Biochemist: What surface does this minibinder cover on its target, small ribosomal subunit protein uS11c from Cyanidium caldarium?

The target sequence is: MLKQSKKSSKKLKKSVIDGLIIINSTFNNTIVTATDCYGKVIAWASGGTEGFKGAKKGTPFAAQSATEKLIKALLEQGTQRIHISVSGPGPGRETSIRSFQTSGLQIISIKDITSVPFNGCRPPKKRRI

The starting binder is: GLLEEFFEALQAVADEYRDKMSPEELMYLRTVAINAFMEGGEDPSVEAAIELLQKRMDAYDNR

Computed backbone of the complex, before any changes:
Amino acid sequence: MLKQSKKSSKKLKKSVIDGLIIINSTFNNTIVTATDCYGKVIAWASGGTEGFKGAKKGTPFAAQSATEKLIKALLEQGTQRIHISVSGPGPGRETSIRSFQTSGLQIISIKDITSVPFNGCRPPKKRRI
Amino acid sequence: GLLEEFFEALQAVADEYRDKMSPEELMYLRTVAINAFMEGGEDPSVEAAIELLQKRMDAYDNR
Repeated sequence: MLKQSKKSSKKLKKSVIDGLIIINSTFNNTIVTATDCYGKVIAWASGGTEGFKGAKKGTPFAAQSATEKLIKALLEQGTQRIHISVSGPGPGRETSIRSFQTSGLQIISIKDITSVPFNGCRPPKKRRI
Repeated sequence: GLLEEFFEALQAVADEYRDKMSPEELMYLRTVAINAFMEGGEDPSVEAAIELLQKRMDAYDNR
């Protein structure tokens, strides 16, 4: 059971070398999402998918487990570089970041987007001609 | 399960706008939808999260 078999099927890669990672962390859960440079979701994981339930989904241990699963998927996709964006105050955000730091993926940037307004709401109006 | 259903729906909406938004804009939009889904706690609603996402996309189209 502990045999790490090589992936026999080759990856049909496009350009998944640069990945965009989104860590969404609350006190009740942590969800990590990976997208390619075009914004298409290529993998995701959460504390719930790792078997944690209730508030335990938001623990650092659950976040670490979810992040490690995402890292494995990213490596299988051929990802080499990642940009991390973190949203939310949950206790798993630091743990997830540290898991990425030890993964062998090259971290290009880390930024906190918890309060960054999205353009699609209401822009400041009152433009004059 | 439910998370799979959510990400399938999220990806469908994001694919519709992929040519209209930068990857960074799509990331922020996904963050909004994911946060709404997570706010359901132990009773998350895929439908509610996607409805919020659609409202944000409609606002984007009308800006």

Structural biologist: It covers a face of beta strands and the neighboring loops, mainly with the first two of its three helices. Nothing here is measured: the structures and all effects on binding are computed predictions.

Biochemist: What happens with binder replacements Glu4 to Ala, Glu24 to Asp and Met27 to Ile?

Structural biologist: Glu4 rests on target Trp44, Glu24 pairs with target Lys111, and Met27 covers target Leu20, Ile22 and Ser85. The mutant is predicted to weaken binding, so the start remains the parent sequence. Ala4 and Asp24 keep their partners, but Ile27 retains only Ile22. Binder Phe7 and Gln11 also lose contacts, so a looser first helix may contribute.

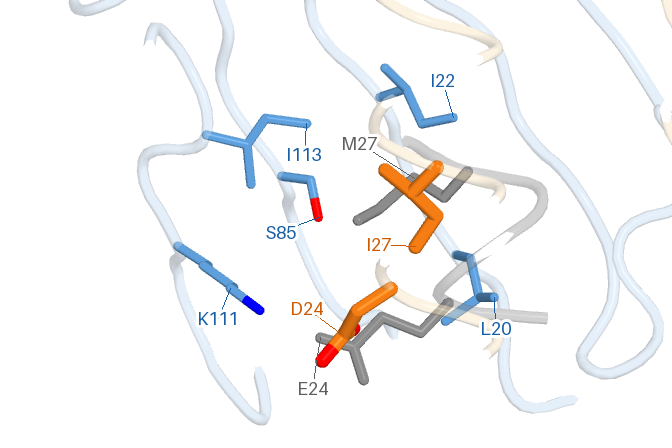
Met27 to Ile and Glu24 to Asp, old side chains gray and new ones orange, with target residues including Ile22 and Lys111 in blue. Each close-up shows one of several predicted models, with close polar atoms joined by dashes; the text goes by what most predictions agree on, which may be fewer bonds.

Biochemist: And Glu25 to Leu, Met27 to Arg and Tyr60 to His?

Structural biologist: Glu25 grazes target Phe118, Met27 covers the patch around target Ile22, and Tyr60 meets target Gly120. A slight predicted loss leaves the parent sequence standing. Leu25 and His60 engage Phe118, but Arg27 trades target Leu20 and Ser85 for Ile113. Its charge may suit this greasy patch poorly.

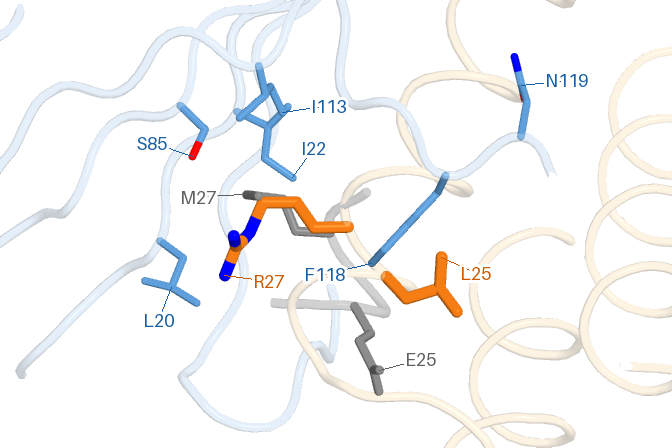
Met27 to Arg and Glu25 to Leu, with target Ile22, Ile113 and Phe118.

Biochemist: What about Leu3 to Thr, Met27 to Phe and Thr31 to Ser?

Structural biologist: The originals touch target Trp44, the Ile22 patch and Ile113, respectively. Predicted binding hardly changes, and none is kept. Phe27 adds target Ile21 and Ser31 hydrogen-bonds to target Asn24, gains perhaps offset by packing lost elsewhere.

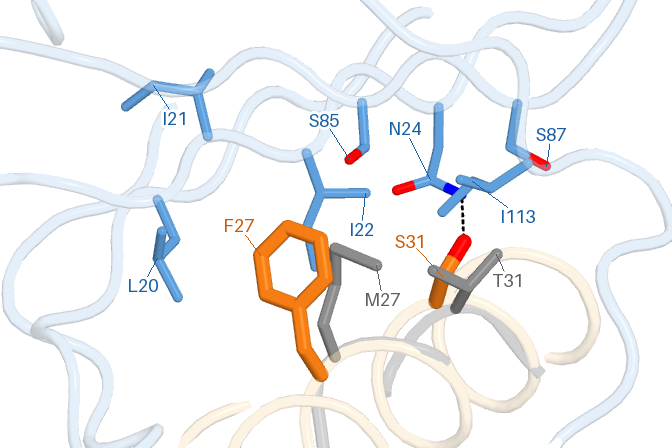
Met27 to Phe and Thr31 to Ser, with target Ile21, Ile22 and Asn24.

Biochemist: Leu3 to Gln, Phe7 to Trp and Thr31 to Leu?

Structural biologist: Leu3 touches target Trp44, Phe7 nestles among target Ile31, Thr33, Val41 and Trp44, and Thr31 meets target Ile113. The predicted loss is large, and the mutant is dropped. It cannot be placed reliably on the target, so crowding by the bulkier Trp7 or Leu31 is only a guess.

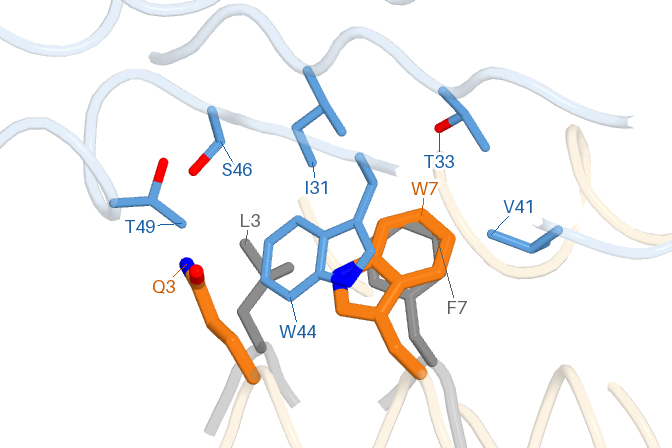
Phe7 to Trp and Leu3 to Gln, with target Ile31, Val41 and Trp44.

Biochemist: How about Ile34 to Thr with Asp61 to Leu?

Structural biologist: Ile34 lies against target Asn24 and Ile31, while Asp61 has no stable partner. Binding is predicted to stay level, so neither is kept. Thr34 holds the same contacts, probably because threonine shares isoleucine's branched shape.

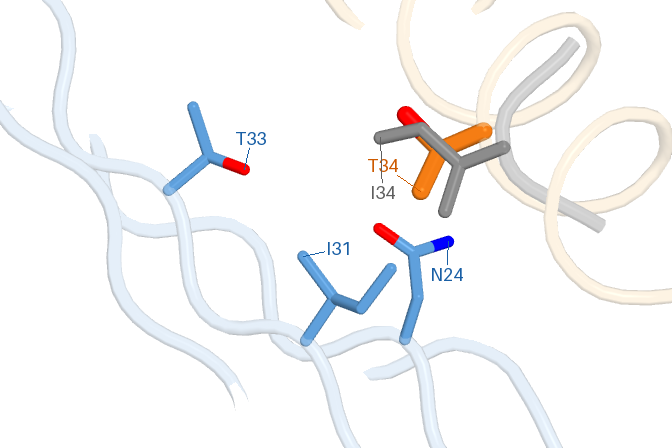
Ile34 to Thr, with target Asn24, Ile31 and Thr33.

Biochemist: And Glu4 to Ala, Pro23 to Val and Arg30 to Met?

Structural biologist: Glu4 touches target Trp44 and Pro23 target Cys37. Arg30 spans target Thr35, Gly39 and Val41, hydrogen-bonding to the Gly39 backbone. This mutant is predicted to boost binding and becomes the parent sequence. Ala4 keeps Trp44, Met30 only skims the surface, and Val23 adds target Tyr38, whose backbone bonds to binder Arg18. A better fit against that loop may help, though no replacement can be credited alone.

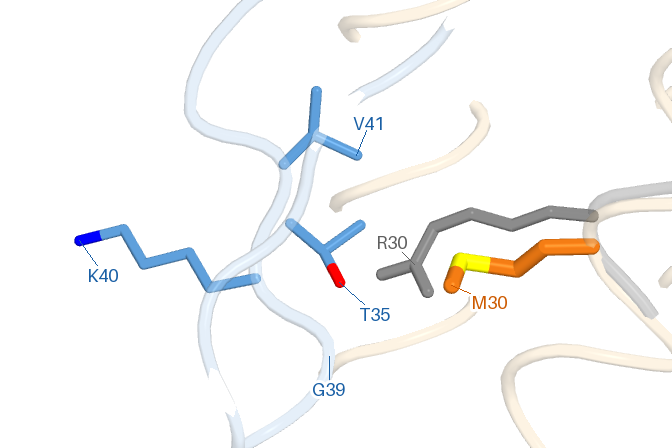
Arg30 to Met, with target Thr35, Gly39 and Val41.

Biochemist: What of Thr31 to Ser, Gln54 to Arg, Asp61 to Leu and Arg63 to Gln?

Structural biologist: Only Thr31 has steady contacts, with target Ile22, Ile113 and, through its backbone, Asn24. There is a predicted gain, and all four carry forward. Ser31 keeps Ile22 and Asn24 but adds nothing, so the contacts leave the gain unexplained.

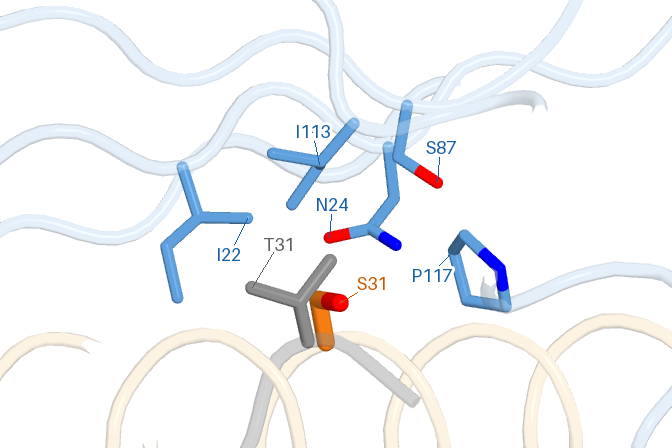
Thr31 to Ser, with target Ile22, Asn24 and Ile113.

Biochemist: Ala9 to Gln with Ile34 to Thr?

Structural biologist: Ala9 lacks a steady partner, and Ile34 meets target Asn24 and Ile31. With no real predicted change, the parent sequence stays. Threonine again preserves both contacts.

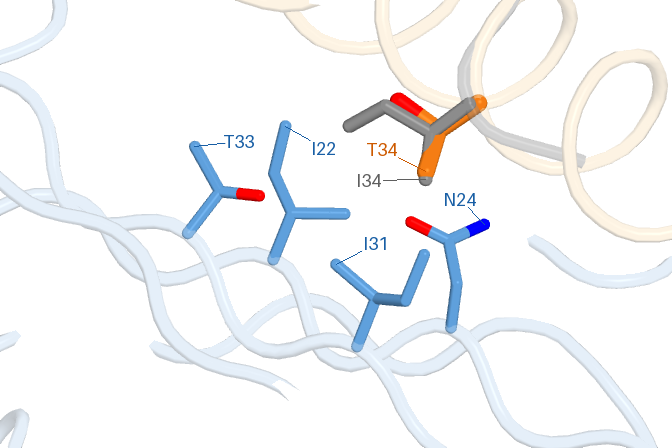
Ile34 to Thr, with target Ile22, Asn24 and Ile31.

Biochemist: What about Ala14 to Val, Lys20 to Arg and Met27 to Ile?

Structural biologist: Of these, only Met27 holds the target, at Leu20, Ile22 and Thr35. The set is predicted to strengthen binding slightly and enters the parent sequence. Ile27 keeps Leu20 and Ile22, and Val14 brushes target Gly39. These small shifts offer no clear explanation.

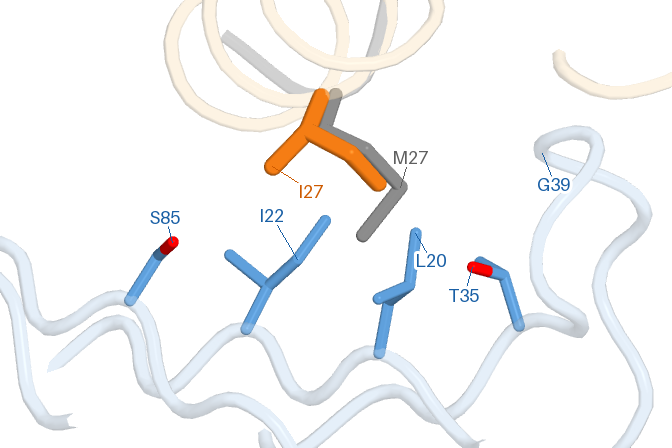
Met27 to Ile, with target Leu20, Ile22 and Thr35.

Biochemist: And Phe7 to Met, Ala9 to Glu and Glu42 to Asp?

Structural biologist: Phe7 fills its site beside target Trp44, Ala9 is free, and Glu42 forms a salt bridge with target Lys57. Predicted binding is similar, and nothing is retained. Asp42 keeps the bridge. Met7 loses target Ile31 and Val41, but binder Leu3 and Phe37 reach Ile31, possibly compensating.

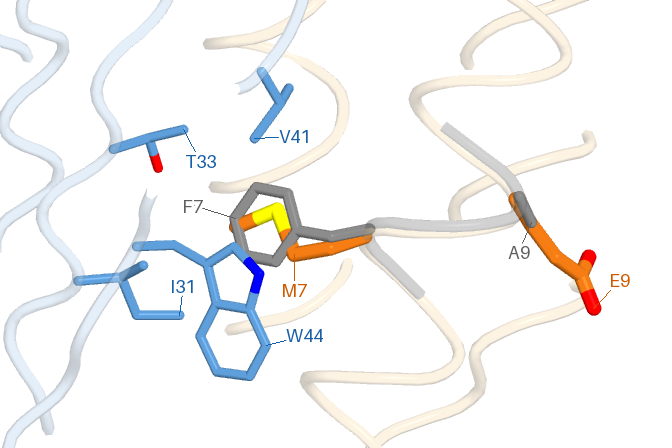
Phe7 to Met and Ala9 to Glu, with target Ile31, Val41 and Trp44.

Biochemist: Ala9 to Glu, Gly41 to Glu and Leu53 to Met?

Structural biologist: Gly41 grazes target Lys57, and the others lack lasting contacts. The prediction is neutral, so the parent sequence holds. Glu41 hydrogen-bonds to target Asn28 while binder Glu42 loses its salt bridge, perhaps an even trade.

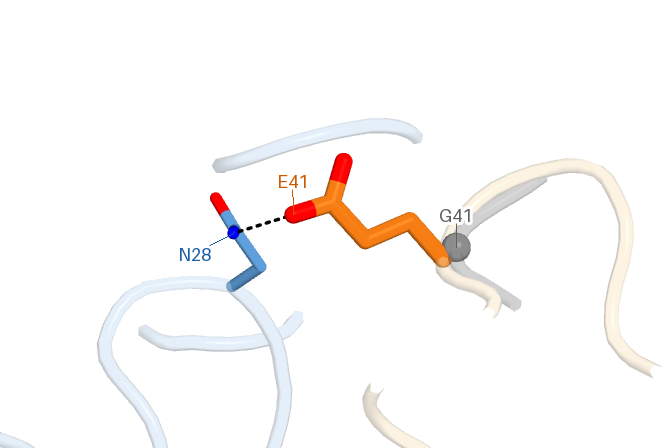
Gly41 to Glu, with target Asn28.

Biochemist: How do Ala4 to Met, Met38 to Leu, Tyr60 to Leu and Gln63 to Trp fare?

Structural biologist: Met38 lies across target Asn24, Thr26, Asn29, Thr30 and Ile31. Ala4, Tyr60 and Gln63 touch target Trp44, Asn119 and Cys121, respectively. The mutant is predicted to diminish binding and is set aside. Met4 and Leu60 keep their partners, but Leu38 loses Thr30 and Trp63 loses Cys121. Leucine may follow this surface less well than flexible methionine, though its effect is not isolated.

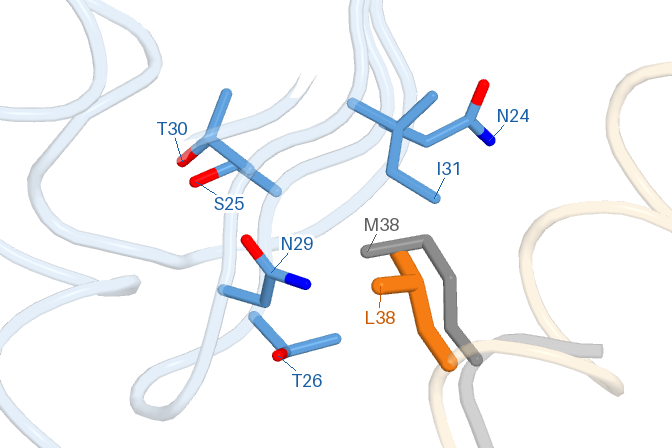
Met38 to Leu, with target Asn24, Thr26, Asn29 and Thr30.

Biochemist: And Ser22 to Thr, Ile34 to Thr and Glu42 to Asp?

Structural biologist: Ser22 has no regular partner, Ile34 meets target Asn24 and Ile31, and Glu42 pairs with target Lys57. Modelled binding barely moves, and none carries forward. Thr34 keeps its contacts while Asp42 lets the salt bridge go, suggesting that the bridge matters little.

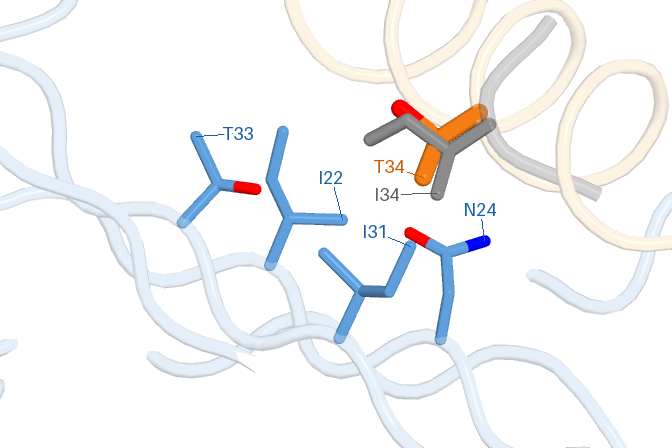
Ile34 to Thr, with target Asn24, Ile31 and Thr33.

Biochemist: Phe7 to Met, Ala9 to Arg and Asn35 to Thr?

Structural biologist: Phe7 occupies its usual site, Ala9 is free, and Asn35 hydrogen-bonds to target Asn24 and Ser87. Little change is predicted, so the parent sequence remains. Met7 loses target Ile31 and Val41, and Thr35 loses Ser87. Binder Leu3 and Ser31 pick up Ile31 and Ser87, respectively, which may balance things.

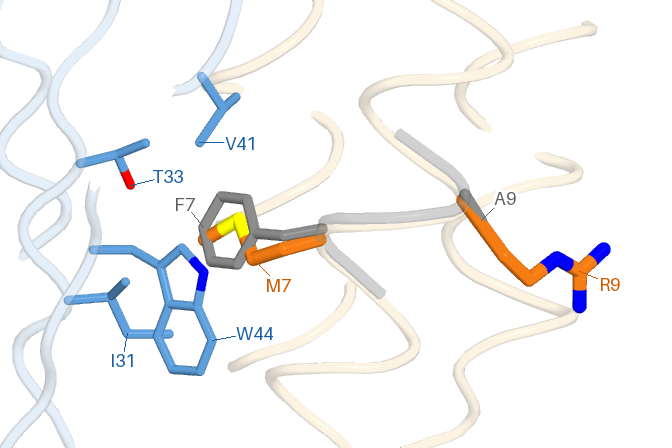
Phe7 to Met and Ala9 to Arg, with target Ile31, Thr33 and Trp44.

Biochemist: What about Asn35 to Ala with Glu42 to Asp?

Structural biologist: Asn35 bonds to target Asn24 and Ser87, and Glu42 to target Lys57. A slight predicted gain makes this the parent sequence. Both new side chains merely skim the target, while binder Val23 gains target Leu20, and binder Tyr28 and Tyr60 gain target Phe118. Polar bonds must repay the cost of shedding water, so the added packing may be worth more.

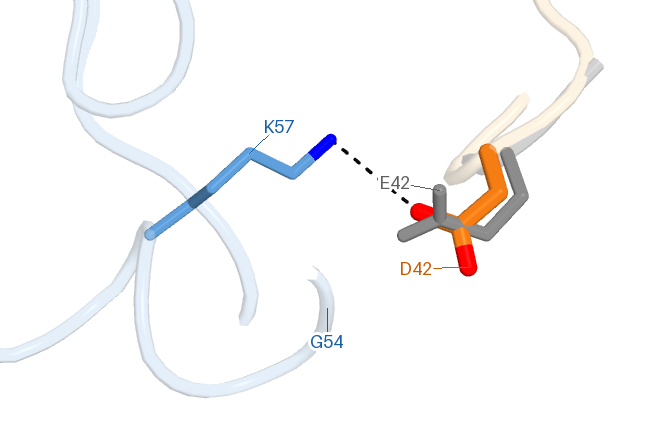
Glu42 to Asp, with target Gly54 and Lys57.

Biochemist: And Arg18 to Asp, Ile27 to Trp and Met38 to Gln?

Structural biologist: Arg18 bonds to the target's Tyr38 backbone, Ile27 covers target Leu20, Ile22 and Thr35, and Met38 lies around target Thr26. The mutant is predicted to weaken binding greatly and is discarded. Trp27 reaches more residues and Gln38 makes hydrogen bonds to the target backbone, but Asp18 loses the Tyr38 bond, and binder Tyr28 leaves target Ile113 and Phe118. The bulky indole may disturb neighboring packing, although any of the replacements could contribute.

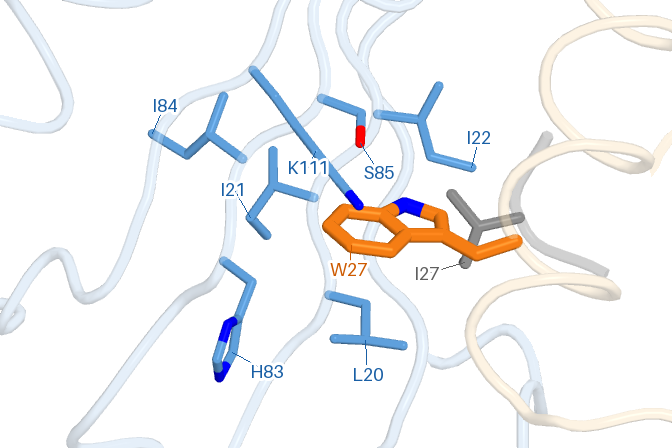
Ile27 to Trp, with target Leu20, Ile22, His83 and Lys111.

Biochemist: Ala4 to Glu, Ile27 to Met, Leu29 to Phe and Ile34 to Thr?

Structural biologist: In order, they touch the target at Trp44, the Ile22 patch, Phe118, and Asn24 with Ile31. The prediction points to a loss, with some doubt, and the parent sequence stays. Phe29 only grazes Phe118, while the other three keep their partners. Binder Tyr28 also loses target Ile113, so poorer loop packing is a possible cause.

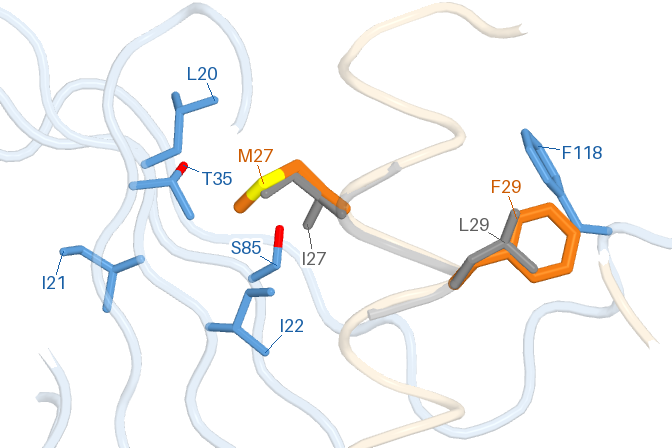
Ile27 to Met and Leu29 to Phe, with target Leu20, Ile22 and Phe118.

Biochemist: How about Ala4 to Met, Ala35 to Thr and Ala59 to Phe?

Structural biologist: Ala4 rests on target Trp44, Ala35 brushes target Asn24, and Ala59 is unengaged. Predicted binding is essentially unchanged, and none is adopted. Met4 keeps Trp44, Thr35 bonds to Asn24, and Phe59 grazes target Arg127. Packing lost by binder Val23 and Tyr28 may cancel any benefit.

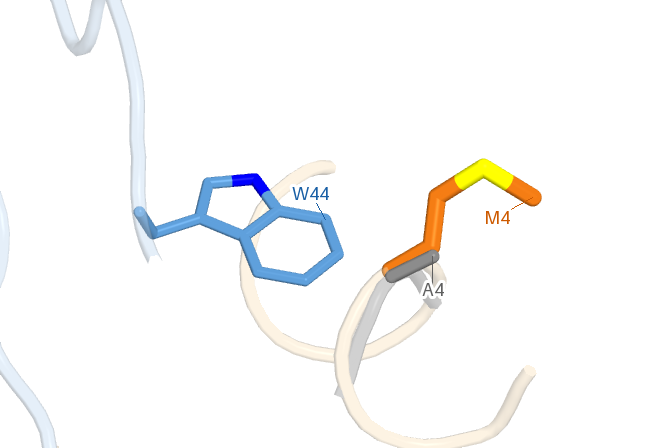
Ala4 to Met, with target Trp44.

Biochemist: And Phe7 to Met with Ile34 to Thr?

Structural biologist: Phe7 touches target Ile31, Thr33 and Trp44, and Ile34 touches target Asn24 and Ile31. The pair is predicted to diminish binding and is not kept. Thr34 holds its contacts, but Met7 cedes Ile31 to binder Leu3, and binder Tyr28 and Tyr60 leave target Phe118. Each replacement appears in neutral mutants, so trimming both neighbors of Ile31 at once may be too much.

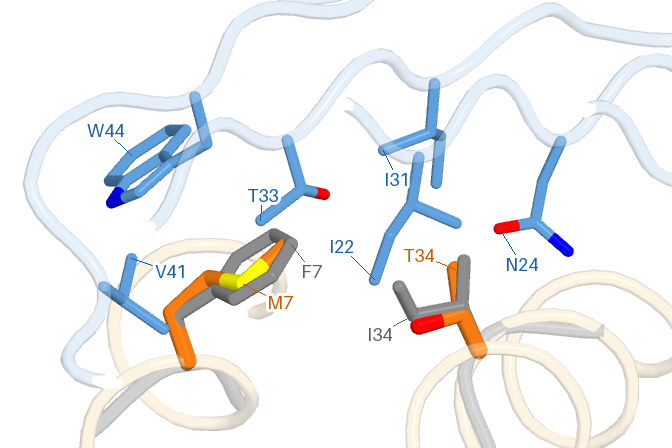
Phe7 to Met and Ile34 to Thr, with target Asn24, Ile31 and Trp44.

Biochemist: Which design comes out best?

Structural biologist: It is the parent sequence completed by Asn35 to Ala and Glu42 to Asp. It shows a large predicted gain over the start, with moderate confidence in the modelled interface.

Its sequence is: GLLAEFFEALQAVVDEYRDRMSVEELIYLMSVAIAAFMEGGDDPSVEAAIELLRKRMDAYLNQ

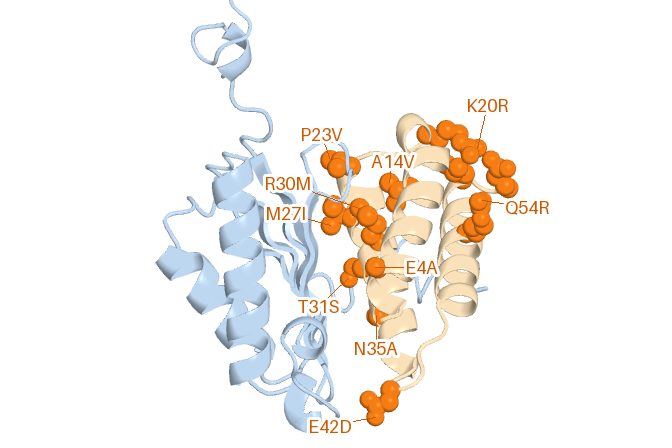
The final complex, with the target pale blue, the binder pale orange and side chains that differ from the start as orange spheres.

Biochemist: So what does this target want from a binder?

Structural biologist: The predictions favor mostly nonpolar packing. On the binder's first helix, Leu3, Ala4 and aromatic Phe7 gather around target Trp44, while polar Gln11 and Arg18 bond to the target backbone at Val41 and Tyr38. On the second, medium-sized hydrophobic residues at 23, 27 and 30 cover target Leu20, Ile22, Thr35 and Tyr38. Small Ser31 bonds to target Asn24, and Ile34 and flexible Met38 cover target Asn24 and Ile31. Binder Tyr28, Leu29 and Tyr60 hold target Phe118.

The polar bonds from binder positions 35 and 42 look dispensable. The predictions disfavor mutants with tryptophan at 7 or 27, those replacing Met38 or trimming 7 and 34 together, and, mildly, the one with arginine at 27. Because every mutant combines replacements, these are warnings about combinations rather than verdicts on single residues.